# A minibinder against a CBM2 domain-containing protein

The target is a CBM2 domain-containing protein from an Actinomycetota bacterium, and the sequence shown may be one domain of it.

Target: MNSAPGQPIAMGLNTSVSTRQVSIVDGTKVKVGVSGSYNINFSAQLLHTSNDATSVDIWLRVNGSDVPASNTQLNFSKKDERYIAAWNFMVDLQANDYVQLMWFSNEPTMRLAYSGPGIAPVRPAVPSLIVTINQVG

Starting design: SYFMALIQNDGGGNLTLSAFETDDPEEMEAKQEEVIALWEALLAEARRQGLSRRAQRQVRRFIRSERRILARVRREIRRLRQ

Co-folded model of the target and the binder:
Amino acid sequence: MNSAPGQPIAMGLNTSVSTRQVSIVDGTKVKVGVSGSYNINFSAQLLHTSNDATSVDIWLRVNGSDVPASNTQLNFSKKDERYIAAWNFMVDLQANDYVQLMWFSNEPTMRLAYSGPGIAPVRPAVPSLIVTINQVG
Amino acid sequence: SYFMALIQNDGGGNLTLSAFETDDPEEMEAKQEEVIALWEALLAEARRQGLSRRAQRQVRRFIRSERRILARVRREIRRLRQ
Repeated sequence: MNSAPGQPIAMGLNTSVSTRQVSIVDGTKVKVGVSGSYNINFSAQLLHTSNDATSVDIWLRVNGSDVPASNTQLNFSKKDERYIAAWNFMVDLQANDYVQLMWFSNEPTMRLAYSGPGIAPVRPAVPSLIVTINQVG
Repeated sequence: SYFMALIQNDGGGNLTLSAFETDDPEEMEAKQEEVIALWEALLAEARRQGLSRRAQRQVRRFIRSERRILARVRREIRRLRQ
């Protein structure tokens, strides 16, 4: 879903492919099948669509528990203000652990925004959310 | 080494994560190229719009990391073909 929640919620994910080693569970949980150290890179295209000042919080949850000190808060004040949130999380996971990328805004019109293909110049679409997960250890 | 990449692209407002796992290095090469292209598209759009220089630096770091993985996969392919 592209609209910000009125309470903390995991970003919604449509399942496409599931493997034994990495799967999507309950539409928001990324479950790993192999214990290890993982790097999670993400970007979220945020679009502020109201004139009201607001903030967006983005953080990581592992197995239903918020990861301490993982929250970053972004502030918005102008209508149509766009921001790309991009950073990474390093986390140790056991087999069958799951992670969720959490977000919250008190402004219900805050959006994760898709950018369609461009024509001046021609350019590819940009997804509203990109997440990659690599085992690094 | 496994590549576990989750990529979302949806023109209709739906987000899709794809889980990817393979033992075939040629399949891994193709996926790495796809993931790199996705990050490059994001970087190009951010630069065009003048958005968040901090995010641009982070995405460039992601691309370098993915390229190192790709180089390792390509070396493995060459080794196996010998």

The 82-residue binder meets the target with two strands and two helices. On its second strand, Leu15, Leu17 and Ala19 form backbone hydrogen bonds to the target's loop at Asn14 and Val17. Its helices lay Trp39, Leu42 and Phe62 against target strands bearing Asn41, Ile84, Trp87 and Ile130.

All structures and binding effects here come from computational prediction, not laboratory measurement. Each step is compared with the working design, the best so far. Mutations are always in the binder, and target residues are labelled as such.

## Step 1: Leu15 to His, Leu38 to Tyr

With Leu15 to His and Leu38 to Tyr, predicted affinity is lower. Leu15 had packed against target Leu129, and Leu38 against target Pro127. The variant cannot be placed reliably, so its contacts offer no explanation, and both leucines stay.

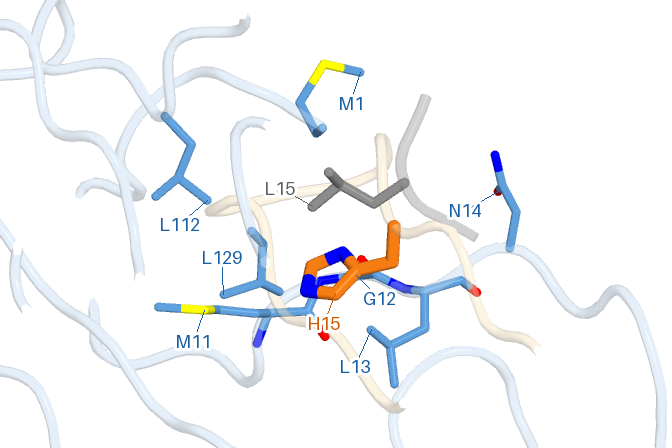
Leu15 to His, overlaid on the earlier pose near target Leu13, Asn14 and Leu129, with the old side chain gray, the new one orange and target residues blue. Only one of the repeated predictions is pictured each time, with dashes for its possible hydrogen bonds; some don't hold up in repeat predictions, and the text doesn't count them.

## Step 2: Met4 to Tyr, Leu6 to Ser

Changing Met4 to Tyr and Leu6 to Ser is inferior by the score and is discarded. These first-strand residues only grazed the target's strand from Val131 to Asn134. The new pose is too uncertain to reveal a cause.

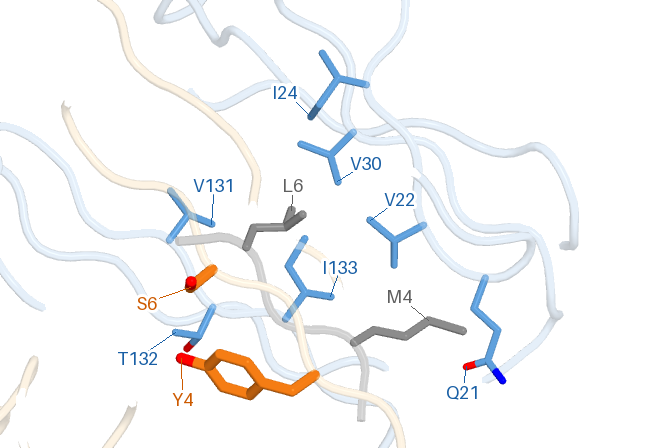
Met4 to Tyr and Leu6 to Ser, with target Val131, Thr132 and Ile133.

## Step 3: Ala5 to Val, Ala55 to Gln

Ala5 to Val with Ala55 to Gln strengthens the modelled interaction, and the variant becomes the working design. Where Ala5 scarcely reached target Ile133, Val5 packs against it and target Val22, and pairs backbones with Ile133. On the second helix, Ala55 rested on target Ile84; Gln55 hydrogen-bonds to that residue's backbone and lies against target Tyr83. Either mutation could account for the gain, which comes despite Glu45 losing its salt bridge to target Arg123.

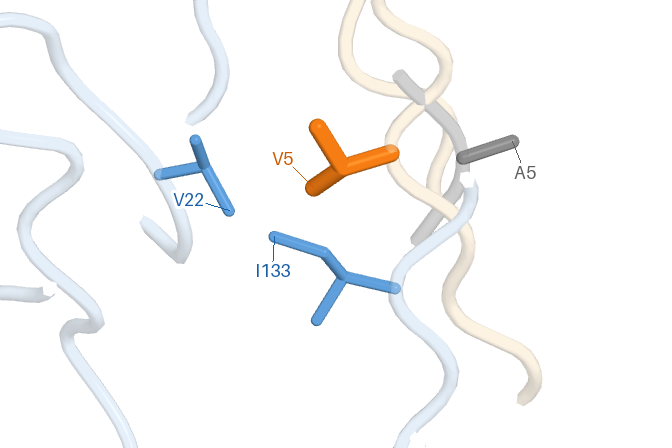
Ala5 to Val, beside target Val22 and Ile133.

## Step 4: Phe62 to Leu

Phe62 to Leu raises predicted affinity greatly and is carried forward. This second-helix position still touches target Asn41, Ala86, Trp87 and Asn88, but no longer target Phe42. New hydrogen bonds join Ser65 to target Asn39 and Asn41, and Gln32 to target Asn134. The smaller, more flexible side chain probably lets the helix settle better than a rigid ring allows.

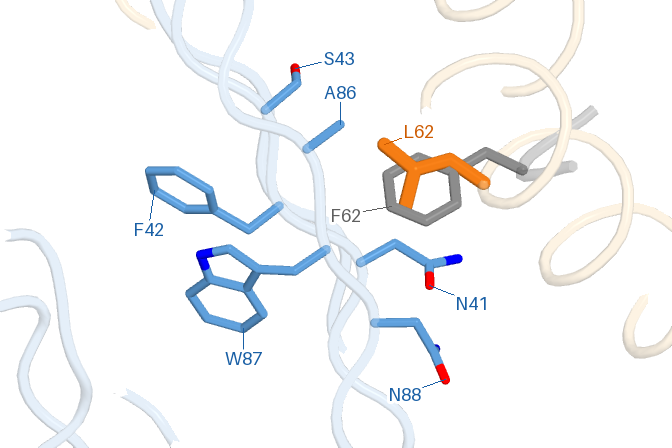
Phe62 to Leu, among target Asn41, Ala86, Trp87 and Asn88.

## Step 5: Met4 to Leu, Gln8 to Thr

The variant with Met4 to Leu and Gln8 to Thr is superior by the score and becomes the working design. Position 4 shifts its packing from target Asn134 to Thr132, while position 8 stays against target Pro127. Arg54 gains a hydrogen bond to target Tyr83. Threonine favors strands and may steady this one, but the two effects cannot be separated.

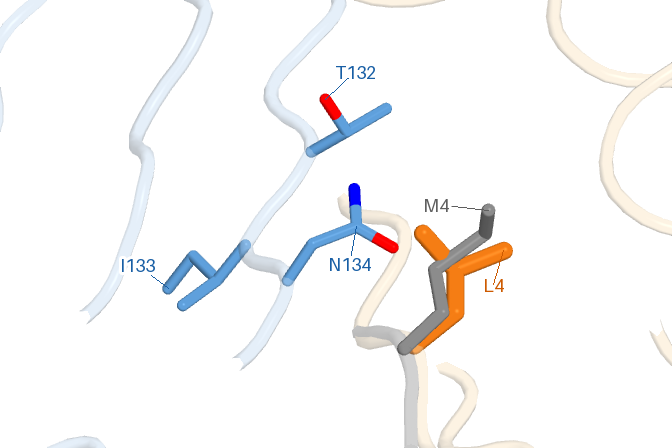
Met4 to Leu, alongside target Thr132, Ile133 and Asn134.

## Step 6: Phe3 to Met, Leu38 to Val

Phe3 to Met with Leu38 to Val is predicted to bind far more weakly and is dropped. Phe3 packed against target Val22, Tyr38 and Gln135; methionine retains only Val22 of these and adds target Asn134. Val38 keeps leucine's partners, target Pro127 and Ile130. Leu15 also loses its backbone pairing with target Asn14. The missing ring is a plausible cause, though the shorter valine may contribute.

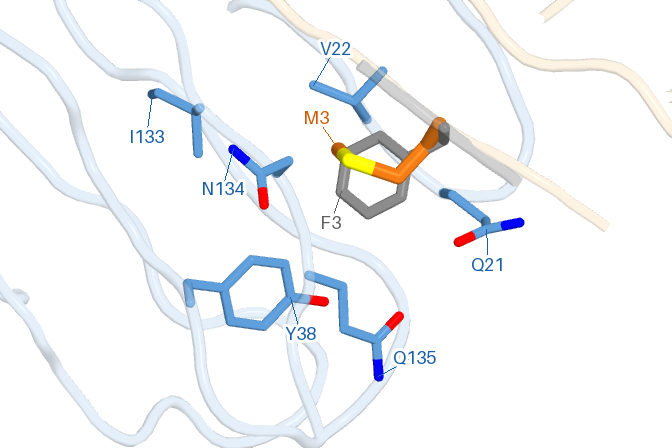
Phe3 to Met, near target Val22, Tyr38, Asn134 and Gln135.

## Step 7: Leu4 to Phe, Leu62 to Phe

The modelled interaction gets much weaker with Leu4 to Phe and Leu62 to Phe, so both leucines remain. Phe4 leaves target Thr132 and only brushes target Ile133, while Phe62 has the same neighbors as leucine. Backbone bonds vanish between Val5 and target Ile133, and between Asn9 and target Ser128 and Leu129. The added bulk may disturb strand pairing, consistent with step 4's preference for leucine.

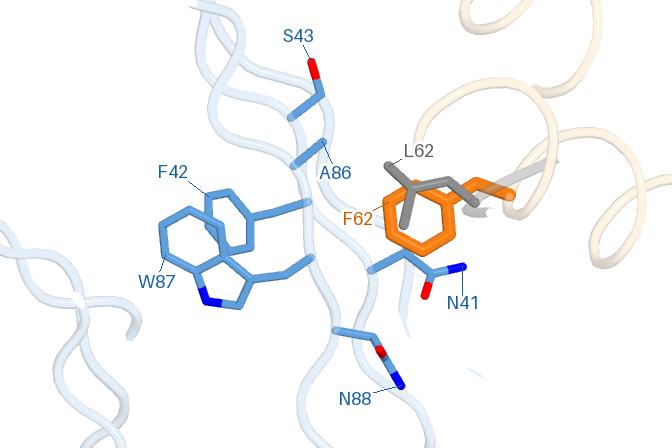
Leu62 to Phe, facing target Asn41, Ala86, Trp87 and Asn88.

## Step 8: Trp39 to Ile, Ala41 to Arg

Trp39 to Ile and Ala41 to Arg leave predicted affinity about level, and neither is kept. On the first helix, tryptophan covered target Asn41, Ser43, Ile130 and Thr132, whereas isoleucine just skims Ile130. Arg41 reaches beyond alanine to pack on target Pro124 and hydrogen-bond to the backbone of target Ala125. The gain may offset the loss.

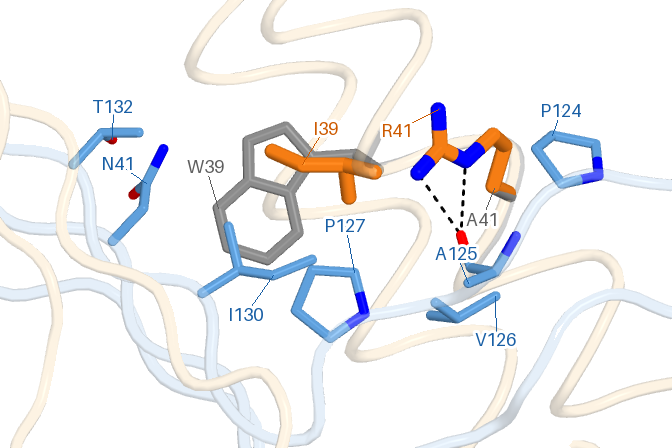
Trp39 to Ile and Ala41 to Arg, with target Pro124, Ala125, Ile130 and Thr132.

## Step 9: Arg48 to Trp, Arg72 to Ile

The score hardly moves for Arg48 to Trp with Arg72 to Ile, and the working design stands. Trp48 still packs against target Arg123, without the like-charge pairing. Ile72 gives up arginine's hydrogen bonds to the backbone of target Gln135 and Val136. These effects may cancel, or both may be minor.

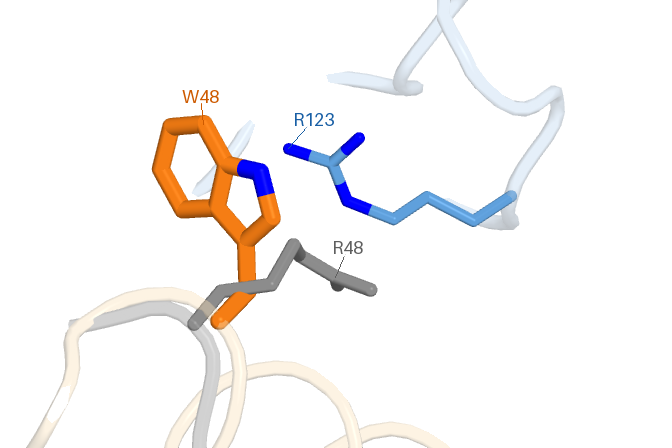
Arg48 to Trp, next to target Arg123.

## Step 10: Arg54 to Trp, Gln55 to His

Arg54 to Trp plus Gln55 to His is predicted to bind about as well and is not adopted. Hydrogen bonds to target Tyr83 and the backbone of target Ile84 give way to ring packing on the same residues. This patch appears to accept either kind of contact.

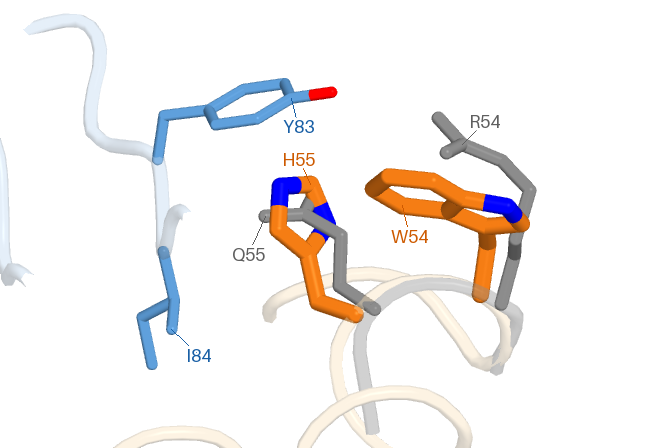
Arg54 to Trp and Gln55 to His, against target Tyr83 and Ile84.

## Step 11: Val5 to Ala

Returning Val5 to Ala makes little difference to the score, and valine stays. Alanine loses target Val22 but keeps both packing and backbone pairing with target Ile133. In this background, the extra side-chain bulk seems dispensable.

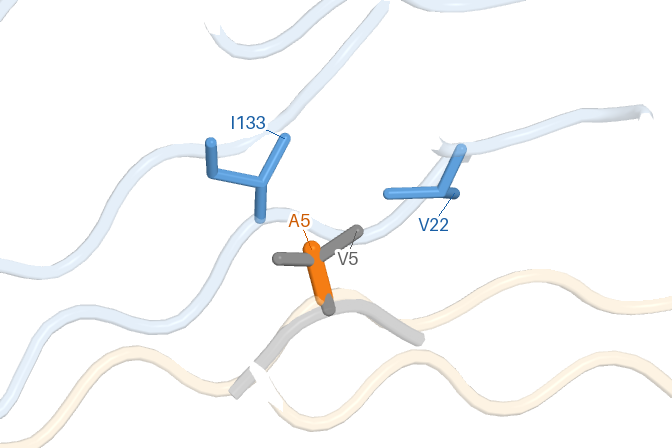
Val5 to Ala, with target Val22 and Ile133.

## Step 12: Leu6 to Ile

Predicted affinity is essentially unchanged by Leu6 to Ile, which is set aside. Both side chains make only glancing contact around target Val131, so the target probably has little means of distinguishing them.

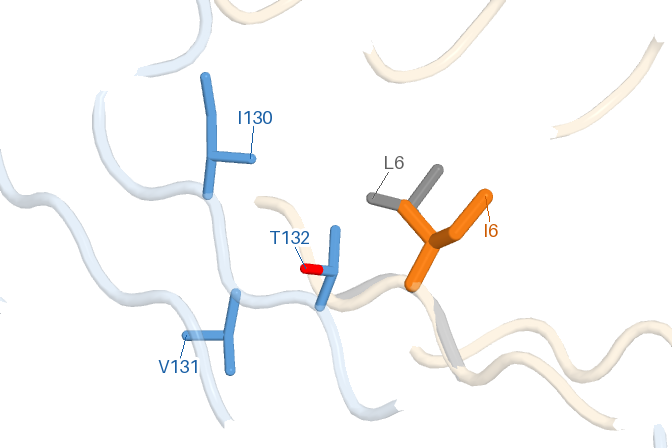
Leu6 to Ile, near target Ile130, Val131 and Thr132.

## Step 13: Leu51 to Tyr

Leu51 to Tyr ties with the working design by the score and is not retained. From the loop between the helices, tyrosine adds target Tyr83 to leucine's contacts with target Arg82 and Ile84. However, Gln49 leaves target Arg82 and Glu45 loses a hydrogen bond to target Ser115, perhaps cancelling any benefit.

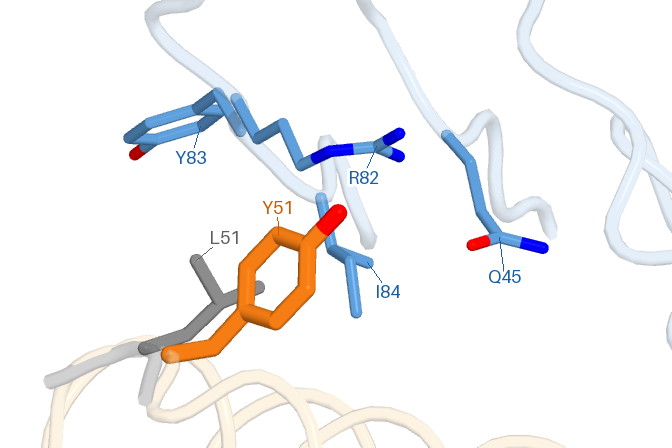
Leu51 to Tyr, beside target Arg82, Tyr83 and Ile84.

## Step 14: Leu15 to Ser, Arg48 to Tyr

Leu15 to Ser with Arg48 to Tyr weakens the modelled interaction and is rejected. Serine trades packing on target Met11 and Leu13 for a hydrogen bond to the backbone of target Gly12, and Leu17 and Ala19 lose packing farther along the strand. Tyr48 keeps target Arg123 and adds target Pro121. Since step 9 tolerated a ring at position 48, losing the hydrophobic Leu15 is the likelier cause.

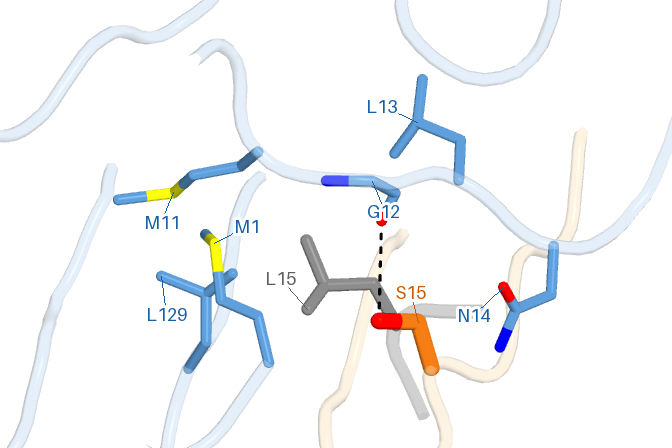
Leu15 to Ser, near target Met11, Gly12, Leu13 and Asn14.

## Step 15: Leu17 to Gln

Predicted affinity falls sharply with Leu17 to Gln, so leucine is kept. Leu17 packed against target Ile24 and Val30, whereas glutamine finds no stable contact. Leu15 also loses target Met11. A polar amide presumably suits this hydrophobic patch poorly, loosening the second strand.

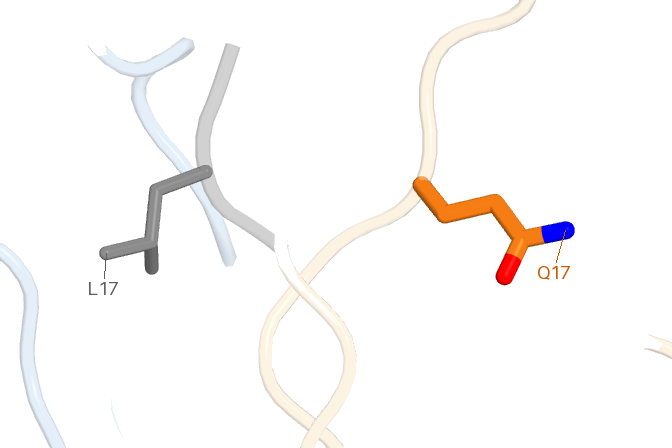
Leu17 to Gln, with the old binder overlaid on the new pose and no target residue near enough to draw.

## Step 16: Leu17 to Ile, Ile69 to Phe

With Leu17 to Ile and Ile69 to Phe, the modelled interaction holds steady, and the working design remains. Ile17 preserves contact with target Ile24 and Val30 and adds target Leu13 and Val17. On the second helix, Phe69 keeps target Asn134 but loses target Val136. Position 17 seems to need hydrophobic character more than leucine's exact shape.

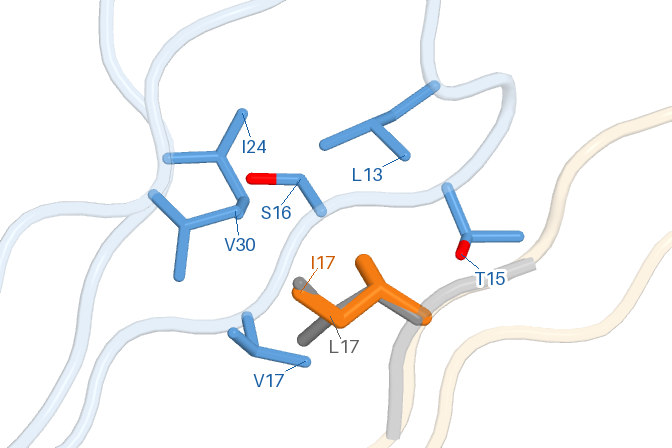
Leu17 to Ile, among target Leu13, Val17, Ile24 and Val30.

## Step 17: Gln49 to Arg

Gln49 to Arg scores about the same and is not carried forward. Both residues pack against target Arg82, although arginine brings a like charge close. Solvent may screen the repulsion at the end of this helix.

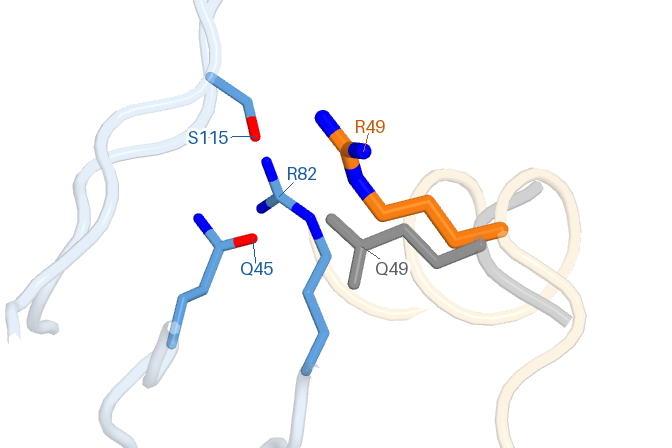
Gln49 to Arg, with target Gln45, Arg82 and Ser115.

## Step 18: Leu15 to Val, Glu21 to Asp

The combination of Leu15 to Val and Glu21 to Asp is predicted to bind more weakly and is discarded. Valine touches target Gly12 and Leu13 but no longer target Met11, and Leu17 slips off target Val30. Asp21 retains glutamate's hydrogen bond to target Thr19. This points to leucine's reach at position 15, without proving it.

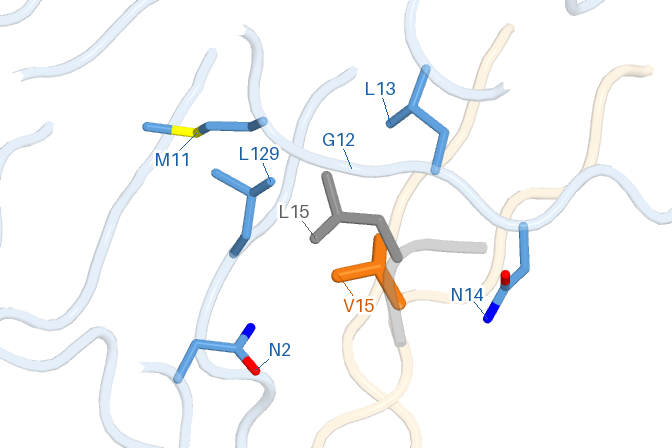
Leu15 to Val, by target Met11, Gly12, Leu13 and Asn14.

## Step 19: Gly11 to Glu, Leu62 to Phe

Gly11 to Glu with Leu62 to Phe is far inferior by the score, and neither is kept. In the loop between the strands, Gly11's backbone bond to target Asn2 is replaced by Glu11 packing on target Tyr114. Phe62 lacks leucine's contact with target Asn88. As in step 7, Asn9 loses its backbone pairing with target Ser128 and Leu129. Phenylalanine is again suspect, though losing a flexible glycine may also matter.

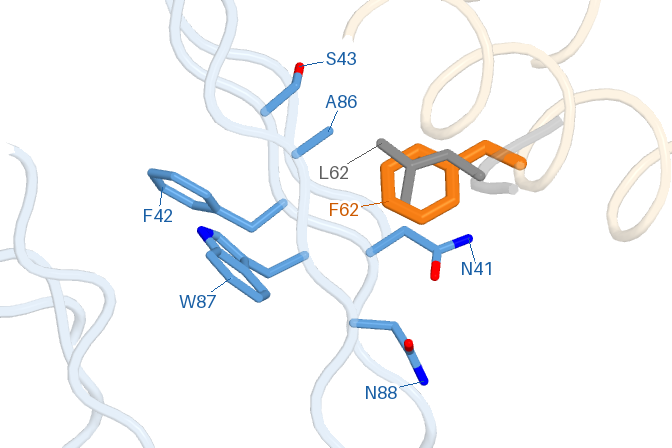
Leu62 to Phe, with target Asn41, Ala86, Trp87 and Asn88.

## The resulting design

The best design is the one from step 5, carrying Met4 to Leu, Ala5 to Val, Gln8 to Thr, Ala55 to Gln and Phe62 to Leu. It is far superior to the start by the score, and its interface is predicted with confidence.

Final design: SYFLVLITNDGGGNLTLSAFETDDPEEMEAKQEEVIALWEALLAEARRQGLSRRQQRQVRRLIRSERRILARVRREIRRLRQ

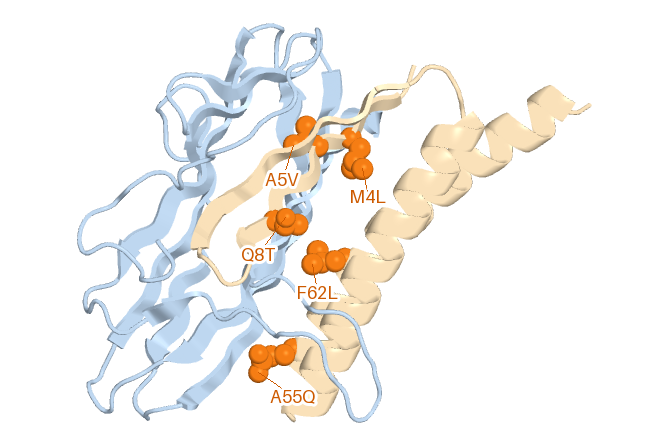
The whole final complex, with the target pale blue, the binder pale orange and side chains that differ from the start as orange spheres.

## What this target wants from a binder

The predictions favor backbone pairing supported by well-fitted hydrophobic side chains. Binder positions 5, 7 and 9 pair with the target's strand from Ser128 to Ile133, and position 15 with target Asn14. On the helices, Leu38, Trp39 and Leu42 gather around target Ile130, while Ser65 and Glu66 hydrogen-bond to target Asn41.

The clearest preferences are leucine at 62, against target Ala86 and Trp87, and leucine or isoleucine at 17, against target Ile24 and Val30. Phenylalanine at 62 and a polar residue such as glutamine at 17 are best avoided. The predictions also favor keeping Leu15, since every variant replacing it fares worse, though each carries a second mutation. Similar but thinner evidence supports Phe3, Leu4, Gly11 and Leu38. The binder's positions 48, 49, 51, 54 and 55 appear more permissive, accepting rings or charges with no predicted gain.